# Shaping a minibinder for the hemocin immunity protein

The starting design is a helical minibinder of 73 residues that the model cannot place with confidence on its target, the hemocin immunity protein of Haemophilus. All structures and binding effects here are computed, and only experiments could confirm them.

Target sequence: MEKGILGPHEGKELELMLRGEKQVALFNQELGIPDAFLPYLELGMLHSKTVQRHVNDVCLTDFIVYLPQSLALAEQMEVLLPASTVNGFDPKVEREIGRILGYREKDIDYYIQHFQDNLEKYRQQYS

Starting binder sequence: MRRTPREEAALVAALSERFRQQVIRFLRSQLGVSLERILEILAEAAEEVGPSEDPEQRRRDVAAAIERRFGND

Co-folded model of the target and the binder:
């Protein structure tokens, strides 16, 4: 009945991670990792990994920030991120990414459906 | 290239969300939209909403403004 929401952890990622309620957060190169994270990365309370790939001559770079005990989830994300962009959008891969980010299934469902519903609009509006 | 502090703040508030990250990646990698144009669109959305005492409400309002520009029907 109730639809999910986009961005369920928006603005709260650090708080949730420091409380142990979120194991992995994801940021892109365009903005980088928020400055509030930097002290915790310096102290080793959070770790990061960088994933780069090229798609149609564009270099895509993402930062995986994770709790040290959740290295295995960060390693899964390293594999999923390139797979998620091979054909532009893969619902199965996006669901796995959402689960690693700690999203509720209904929020993942909403995100996937919303993006799929708008794919043609993106192509027309920005081509 | 170089973002203004205002653009950076708007993008930080807007881009931790997976949906917006995926839209930006899609626009850049599949449709060839420049990073400059994308940042302009995000800054416009953040300016539409403006400041707020309630950071969580501002986040939701900015997300909605972004959605209107990228995914609104």
């Amino acid at each position: 009945m109730e639809k999910g929401i986009l961005g369920p952890h928006e603005g709260k990622e650090l708080e949730l991670m420091l409380r142990g309620e979120k194991q992995v957060a994801l940021f892109n190169q365009e903005l980088g990792i928020p400055d509030a994270f930097l002290p915790y990365l310096e102290l080793g309370m959070l770790h990061s990994k960088t994933v780069q790939r090229h798609v149609n001559d564009v270099c895509l770079t993402d930062f995986i920030v994770y709790l040290p005990q959740s290295l295995a989830l960060a390693e899964q994300m390293e594999v999923l991120l390139p797979a998620s962009t091979v054909n532009g959008f893969d619902p199965k891969v996006e669901r796995e990414i959402g689960r690693i980010l700690g999203y509720r299934e209904k929020d993942i469902d909403y995100y996937i459906q919303h993006f799929q519903d708008n794919l043609e609009k993106y192509r027309q509006q920005y081509s | 290239m170089r973002r203004t502090p205002r653009e950076e703040a708007a993008l930080v508030a807007a881009l931790s969300e997976r949906f917006r990250q995926q839209v930006i990646r899609f626009l850049r990698s599949q449709l060839g939209v420049s990073l400059e144009r994308i940042l302009e669109i995000l800054a416009e959305a953040a300016e539409e909403v403006g400041p707020s005492e309630d950071p969580e409400q501002r986040r939701r309002d900015v997300a909605a403004a972004i959605e209107r520009r990228f995914g609104n029907d």

Every replacement is in the binder. Each variant is built on, and compared with, the template: the best design so far.

## 1. Q22→W/E67→H

What happens with Q22→W/E67→H, in helices 2 and 4?

The variant is predicted to bind worse. Both new side chains are aromatic, but neither design docks reliably, so contacts cannot explain the result. The starting design remains the template.

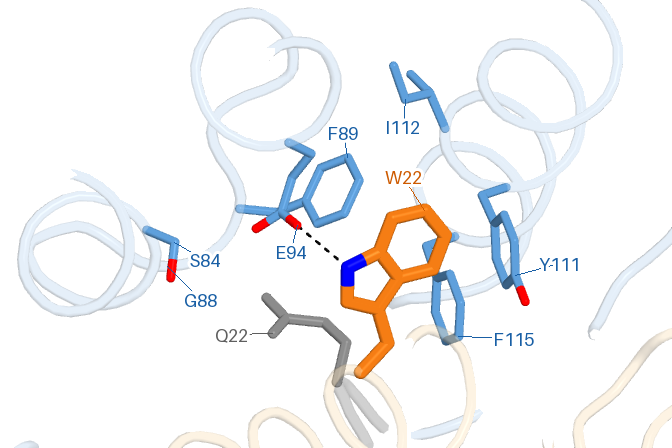
Q22→W, with the old side chain gray, the new one orange, and target residues including E94, Y111 and F115 blue. Each close-up shows one of several predicted models, with close polar atoms joined by dashes; the description keeps to bonds found in a majority of the models.

## 2. Q30→L

How does Q30→L, a hydrophobic replacement in helix 2, fare?

Predicted binding is reduced. Leucine lacks glutamine's hydrogen-bonding amide, but with the placement still uncertain, the cause is unknown.

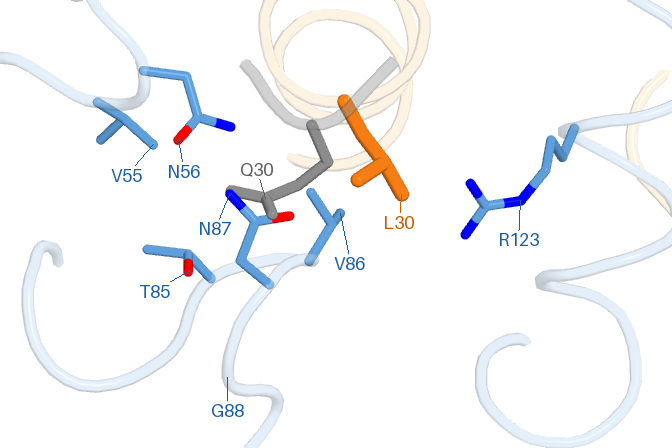
Q30→L, with target residues including V55, G88 and R123.

## 3. F26→N/E56→K

What follows from F26→N/E56→K?

By the model, this variant is less likely to bind. Helix 2 loses an aromatic ring and helix 4 has a charge reversed, with no dependable structure to show which matters.

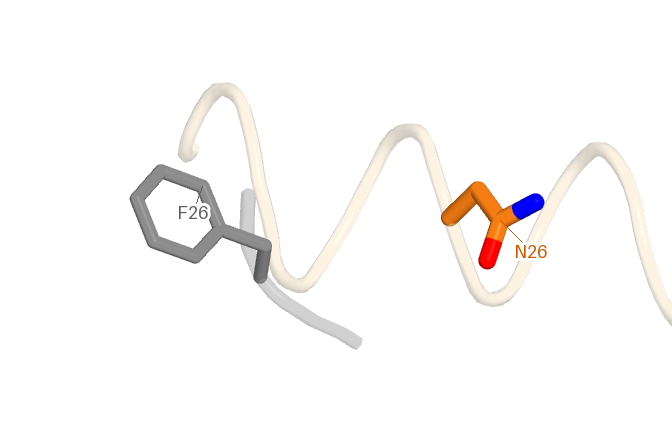
F26→N, with the old binder laid onto the new pose and no target residue near enough to draw.

## 4. A14→K/S29→V

What does A14→K/S29→V, in a loop and helix 2, do?

The pair is predicted to stabilize the complex, which now has a defined arrangement. Binder K14 forms a salt bridge with target D35, lies against the target's G32, I33 and P34, and makes a backbone-to-backbone hydrogen bond with target L31. Binder V29 meets the hydrophobic target residues V55 and L60. Both suit their surroundings, though neither can be credited alone. This variant becomes the template.

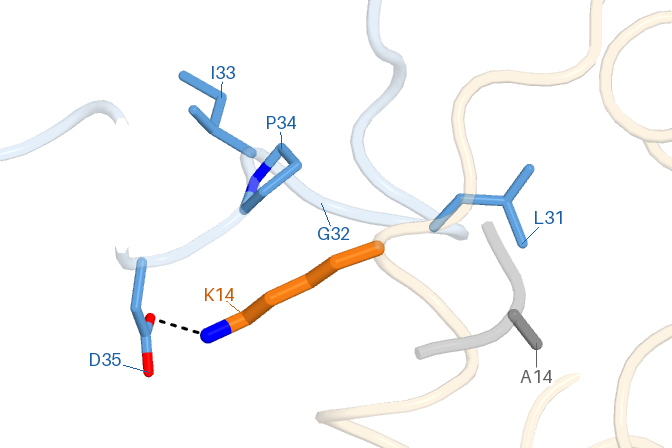
A14→K beside target residues L31 to D35, with the old binder laid onto the new pose.

## 5. Q22→S

Does shortening a helix 2 side chain with Q22→S matter?

Predicted binding is essentially unchanged. Glutamine hydrogen-bonds to target E94, whereas serine bonds to target Y111, and both touch the target's Y111 and F115. One polar contact may compensate for the other. The template keeps Q22.

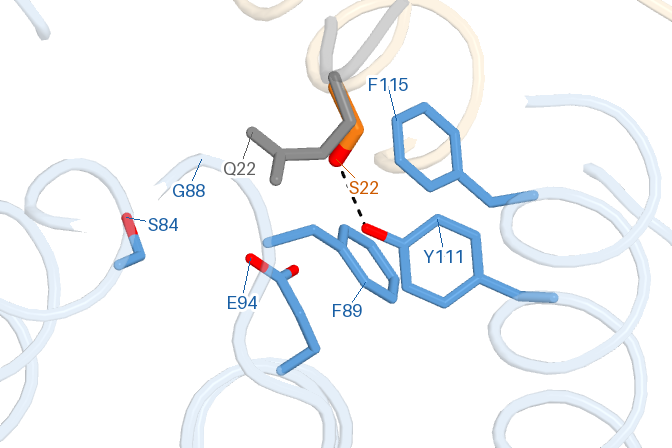
Q22→S, with target residues including E94, Y111 and F115.

## 6. R28→K

What comes of R28→K, which exchanges one positive residue for another in helix 2?

The variant is predicted to bind worse. Binder R28 rests against target E30 and V58 and forms a salt bridge with E30, while the lysine variant has no reliable placement. Arginine's reach and broad charged group may supply something that charge alone does not.

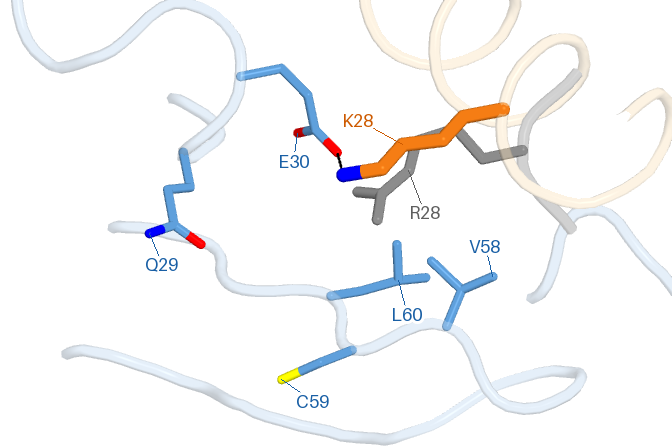
R28→K, with target residues including E30 and V58.

## 7. A13→W/Q30→L

How does the model respond to A13→W/Q30→L, in a loop and helix 2?

It finds the variant less likely to bind. In the template, A13 only grazes target L31 and G32, and Q30 grazes target G88. Docking becomes uncertain after the replacements, a result these marginal contacts do not explain.

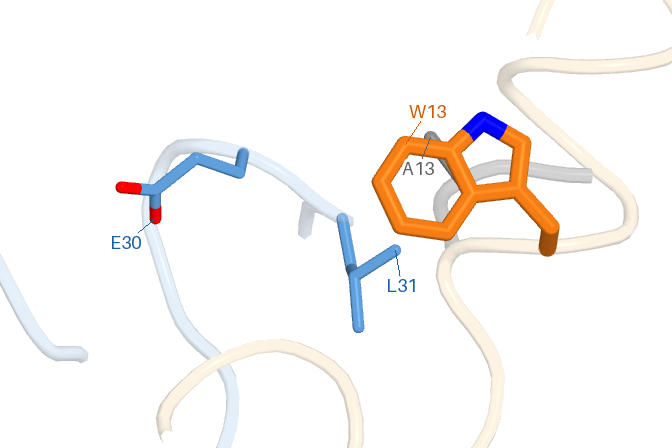
A13→W near target E30 and L31, with the variant laid onto the earlier design's pose.

## 8. F26→T

What is the effect of F26→T in helix 2?

It is predicted to destabilize the complex. The binder's phenylalanine nestles against F115, L119, Y122 and R123 on a target helix. With threonine there is no dependable pose, probably because a small polar side chain cannot cover this largely hydrophobic surface.

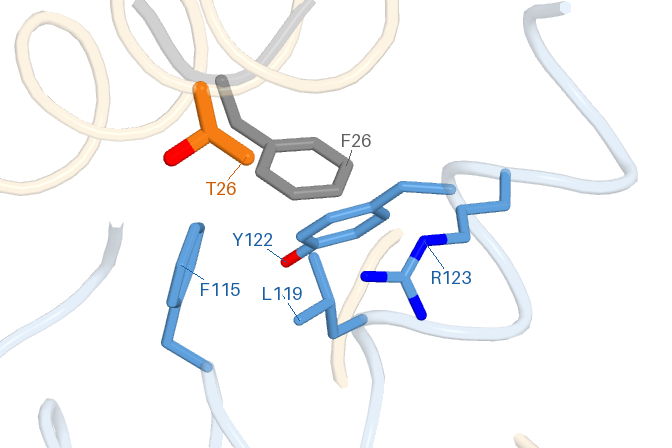
F26→T, with target F115, L119, Y122 and R123.

## 9. I24→N

Where does I24→N, also in helix 2, leave the design?

Predicted binding is greatly reduced. Binder I24 lies against target E30 and L31, and the asparagine variant cannot be placed with confidence. The side chains are similar in size, which suggests that hydrophobic character matters here.

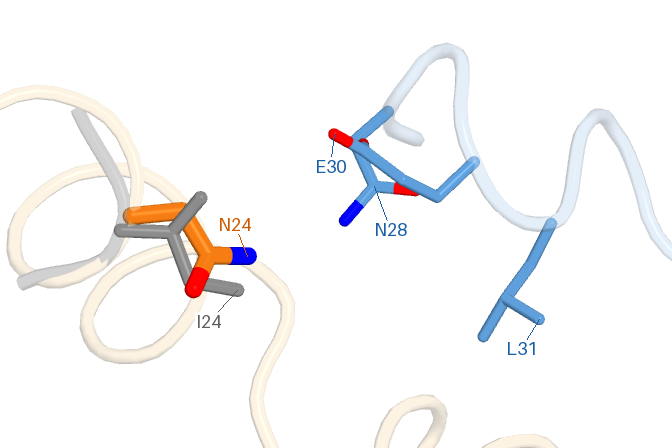
I24→N, with target N28, E30 and L31.

## 10. Q21→A/F26→R

What happens when helix 2 carries Q21→A/F26→R?

The variant is predicted to bind far worse, and its placement is unresolved. Alanine cannot make the side-chain hydrogen bond from binder Q21 to the backbone of target L26. Arginine puts a charge where the binder's ring meets target F115, L119, Y122 and R123. Either change could contribute.

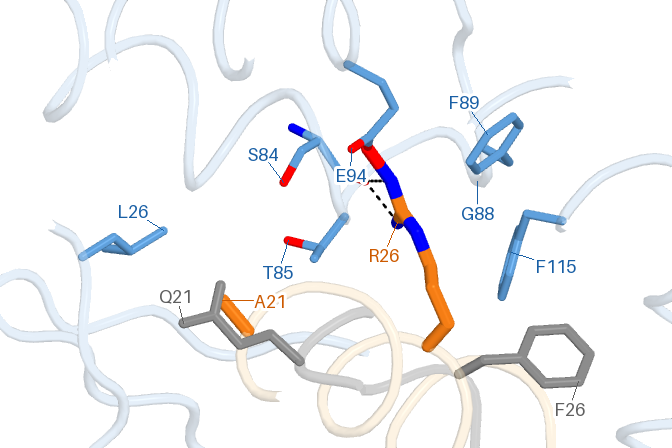
Q21→A/F26→R, with target residues including L26, E94 and F115.

## 11. R20→Y/N72→K

How does R20→Y/N72→K, in helix 2 and the terminal loop, compare?

Predicted binding stays about level. Binder R20's salt bridge to target E10 disappears, and tyrosine finds no lasting partner. Binder K72 rests on target H114, which asparagine only brushes. The effects may be small or may cancel, and neither replacement is kept.

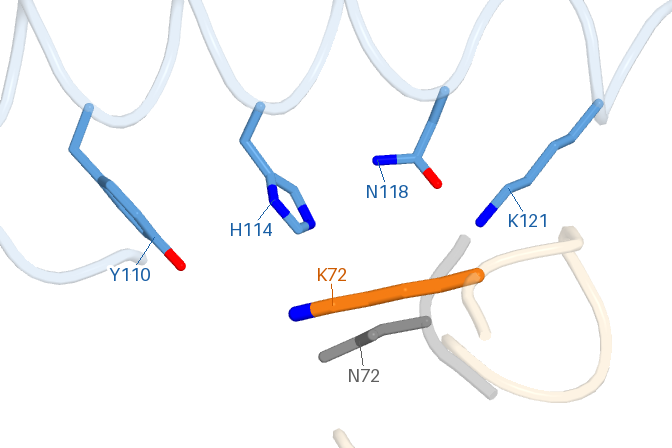
N72→K, with target Y110, H114, N118 and K121.

## 12. L42→F/F70→E

What results from L42→F/F70→E, in helices 3 and 4?

The pair is predicted to destabilize the complex, leaving no trustworthy pose. In the template, L42 hardly reaches target E30 and L31, while F70 lies against target Y126 and hydrogen-bonds through its backbone to target Y122. Losing the aromatic contact is a plausible cause, but it is not tested alone.

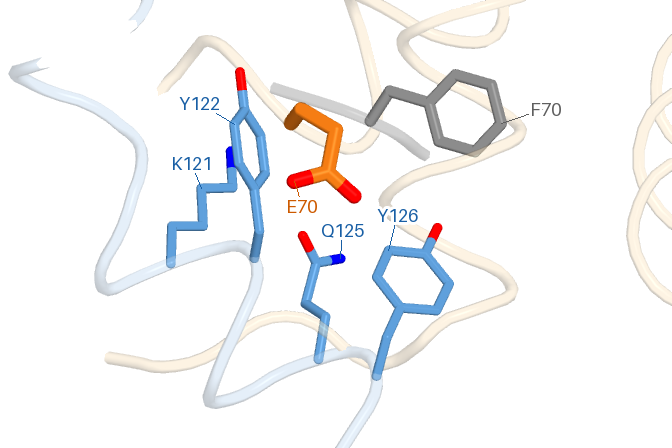
F70→E near target residues including Y122 and Y126, with the variant laid onto the earlier design's pose.

## 13. A13→N/K14→Y

Does A13→N/K14→Y, at neighboring loop positions, make a difference?

By the model, the variant is about as likely to bind. Binder Y14 retains contact with target P34 but lacks lysine's salt bridge to target D35, while binder N13 settles against target L31. Elsewhere, binder R25 loses its salt bridge to target E30, and binder V29 gains contact with target V58. New packing may offset the lost polar contacts. The template stays as it is.

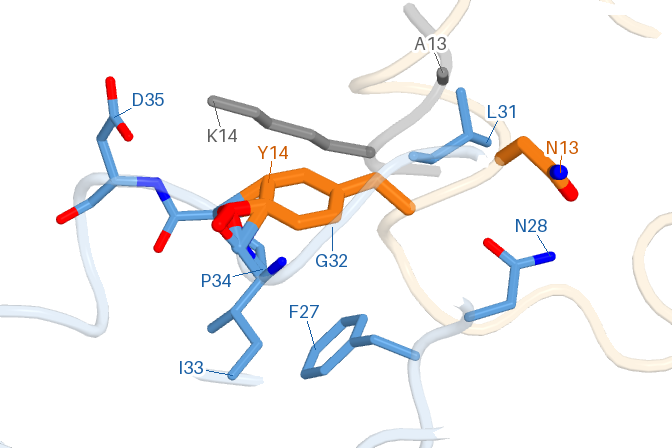
A13→N/K14→Y, with target residues including L31, P34 and D35.

## 14. L39→R

What does adding a charge to helix 3 with L39→R do?

Predicted binding hardly changes. Leucine only skims target E30, and arginine likewise skims target Q29 and E30, suggesting a peripheral position. Other contacts shift, with binder R25 trading its links to target E30 and T61 for a hydrogen bond to the backbone of target S84. The template keeps L39.

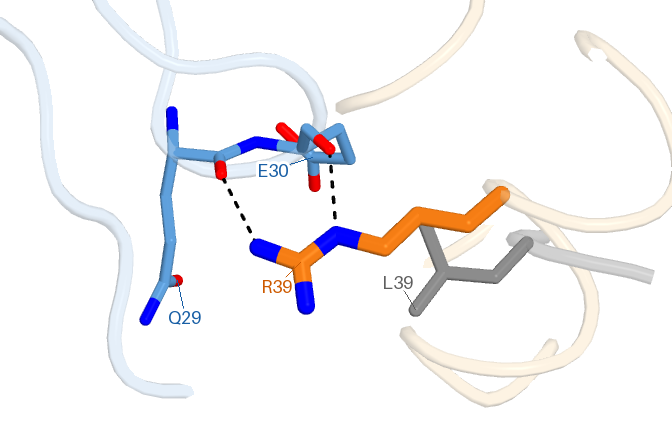
L39→R, with target Q29 and E30.

## 15. R20→I

How does R20→I in helix 2 turn out?

Predicted binding is greatly improved, and this variant becomes the template. The salt bridge to target E10 is lost, and isoleucine makes no persistent target contact. However, binder S16 gains hydrogen bonds to that same E10 and binder L15 meets target L31, while binder E17 and R69 each lose a hydrogen bond.

Removing arginine may free target E10 for the binder's loop. Yet tyrosine here, alongside N72→K, brings no predicted gain, so isoleucine's shape may also help to position the loop.

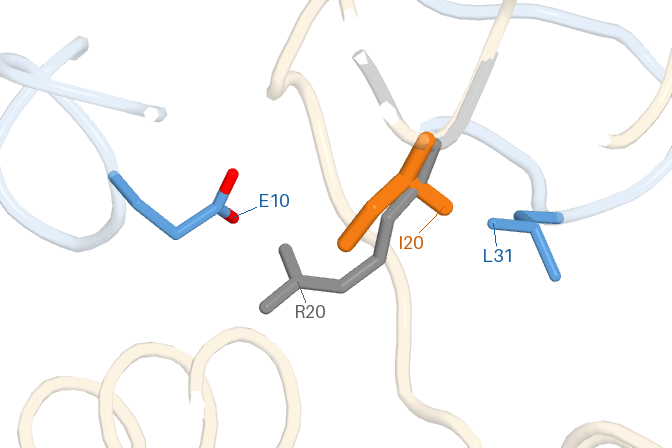
R20→I, with target E10 and L31.

## 16. Q22→R/I24→A

What is the outcome of Q22→R/I24→A in helix 2?

The variant is far less likely to bind, by the model. Binder R22 forms a salt bridge with target E94 and hydrogen bonds to the backbone of target S84 and G88. Alanine, however, loses isoleucine's contacts with target E30 and L31, and binder V12 and K14 lose packing on the same target loop. Together with I24→N, this points toward position 24, although R22 may share the cost.

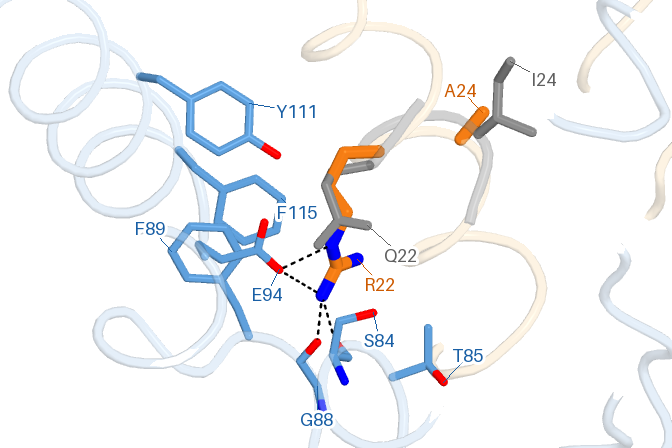
Q22→R/I24→A, with target residues including S84, G88, E94 and Y111.

## 17. R28→L

How does the design respond to R28→L in helix 2?

It is predicted to bind much worse. Leucine still touches target E30 but cannot form arginine's salt bridge, and binder V12 and L15 lose contact with target L31. Since lysine also falls short, the position appears to need both arginine's charge and its geometry.

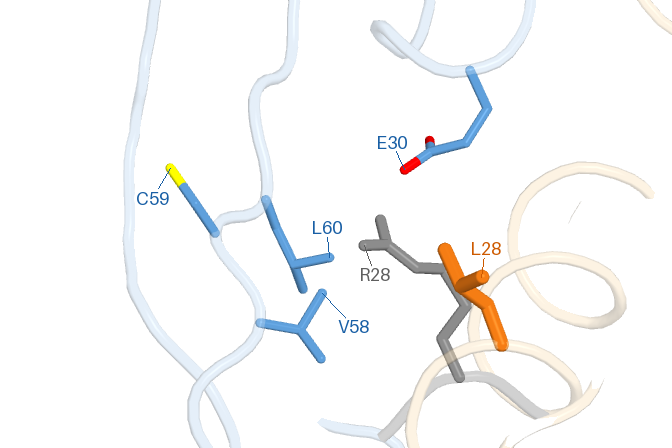
R28→L, with target E30, V58, C59 and L60.

## 18. V23→S

What does V23→S, which puts a hydroxyl on helix 2, bring?

It is predicted to destabilize the complex severely. Valine sits against target F115 and Y122. Serine touches and hydrogen-bonds to Y122 but loses F115, suggesting that a polar bond is a poor substitute for nonpolar packing against these rings.

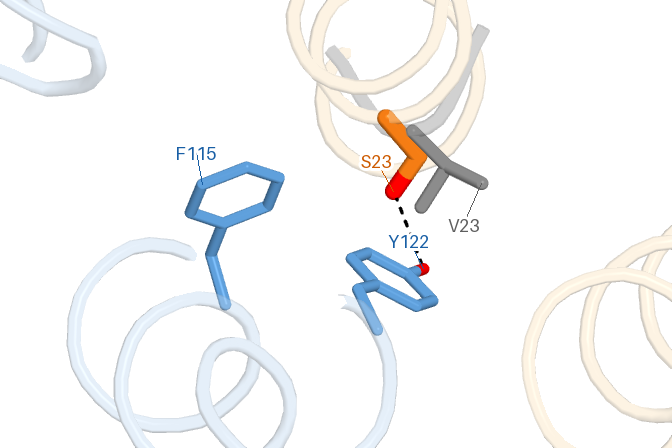
V23→S, with target F115 and Y122.

## The resulting design and what the target wants

The best design is variant 15, which carries A14→K/R20→I/S29→V. It has a confidently modelled interface and is predicted to bind far better than the start.

Final binder sequence: MRRTPREEAALVAKLSERFIQQVIRFLRVQLGVSLERILEILAEAAEEVGPSEDPEQRRRDVAAAIERRFGND

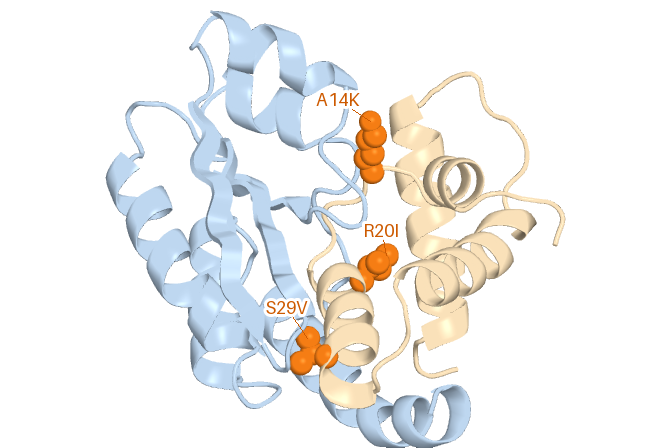
The whole final complex, with the target pale blue, the binder pale orange, and side chains that differ from the start as orange spheres.

The predictions favor an interface carried by binder helix 2. They call for a hydrophobic side chain at 23 and an aromatic one at 26, facing target F115 and Y122. Against the target's E30 and L31, they favor a substantial hydrophobic residue at binder position 24, with arginine at 28 forming a salt bridge to E30.

Binder K14 and V29 are favored as a pair, although the salt bridge to target D35 appears dispensable. Isoleucine is preferred at binder position 20, apparently because it helps the preceding loop engage target E10 and L31. The binder tolerates serine at 22 and arginine at 39 without predicted benefit.

The replacements to avoid are small polar residues at binder positions 23, 24 and 26, and lysine or leucine at 28. In these predictions, a new hydrogen bond or salt bridge does not make up for lost hydrophobic packing at the center of the interface.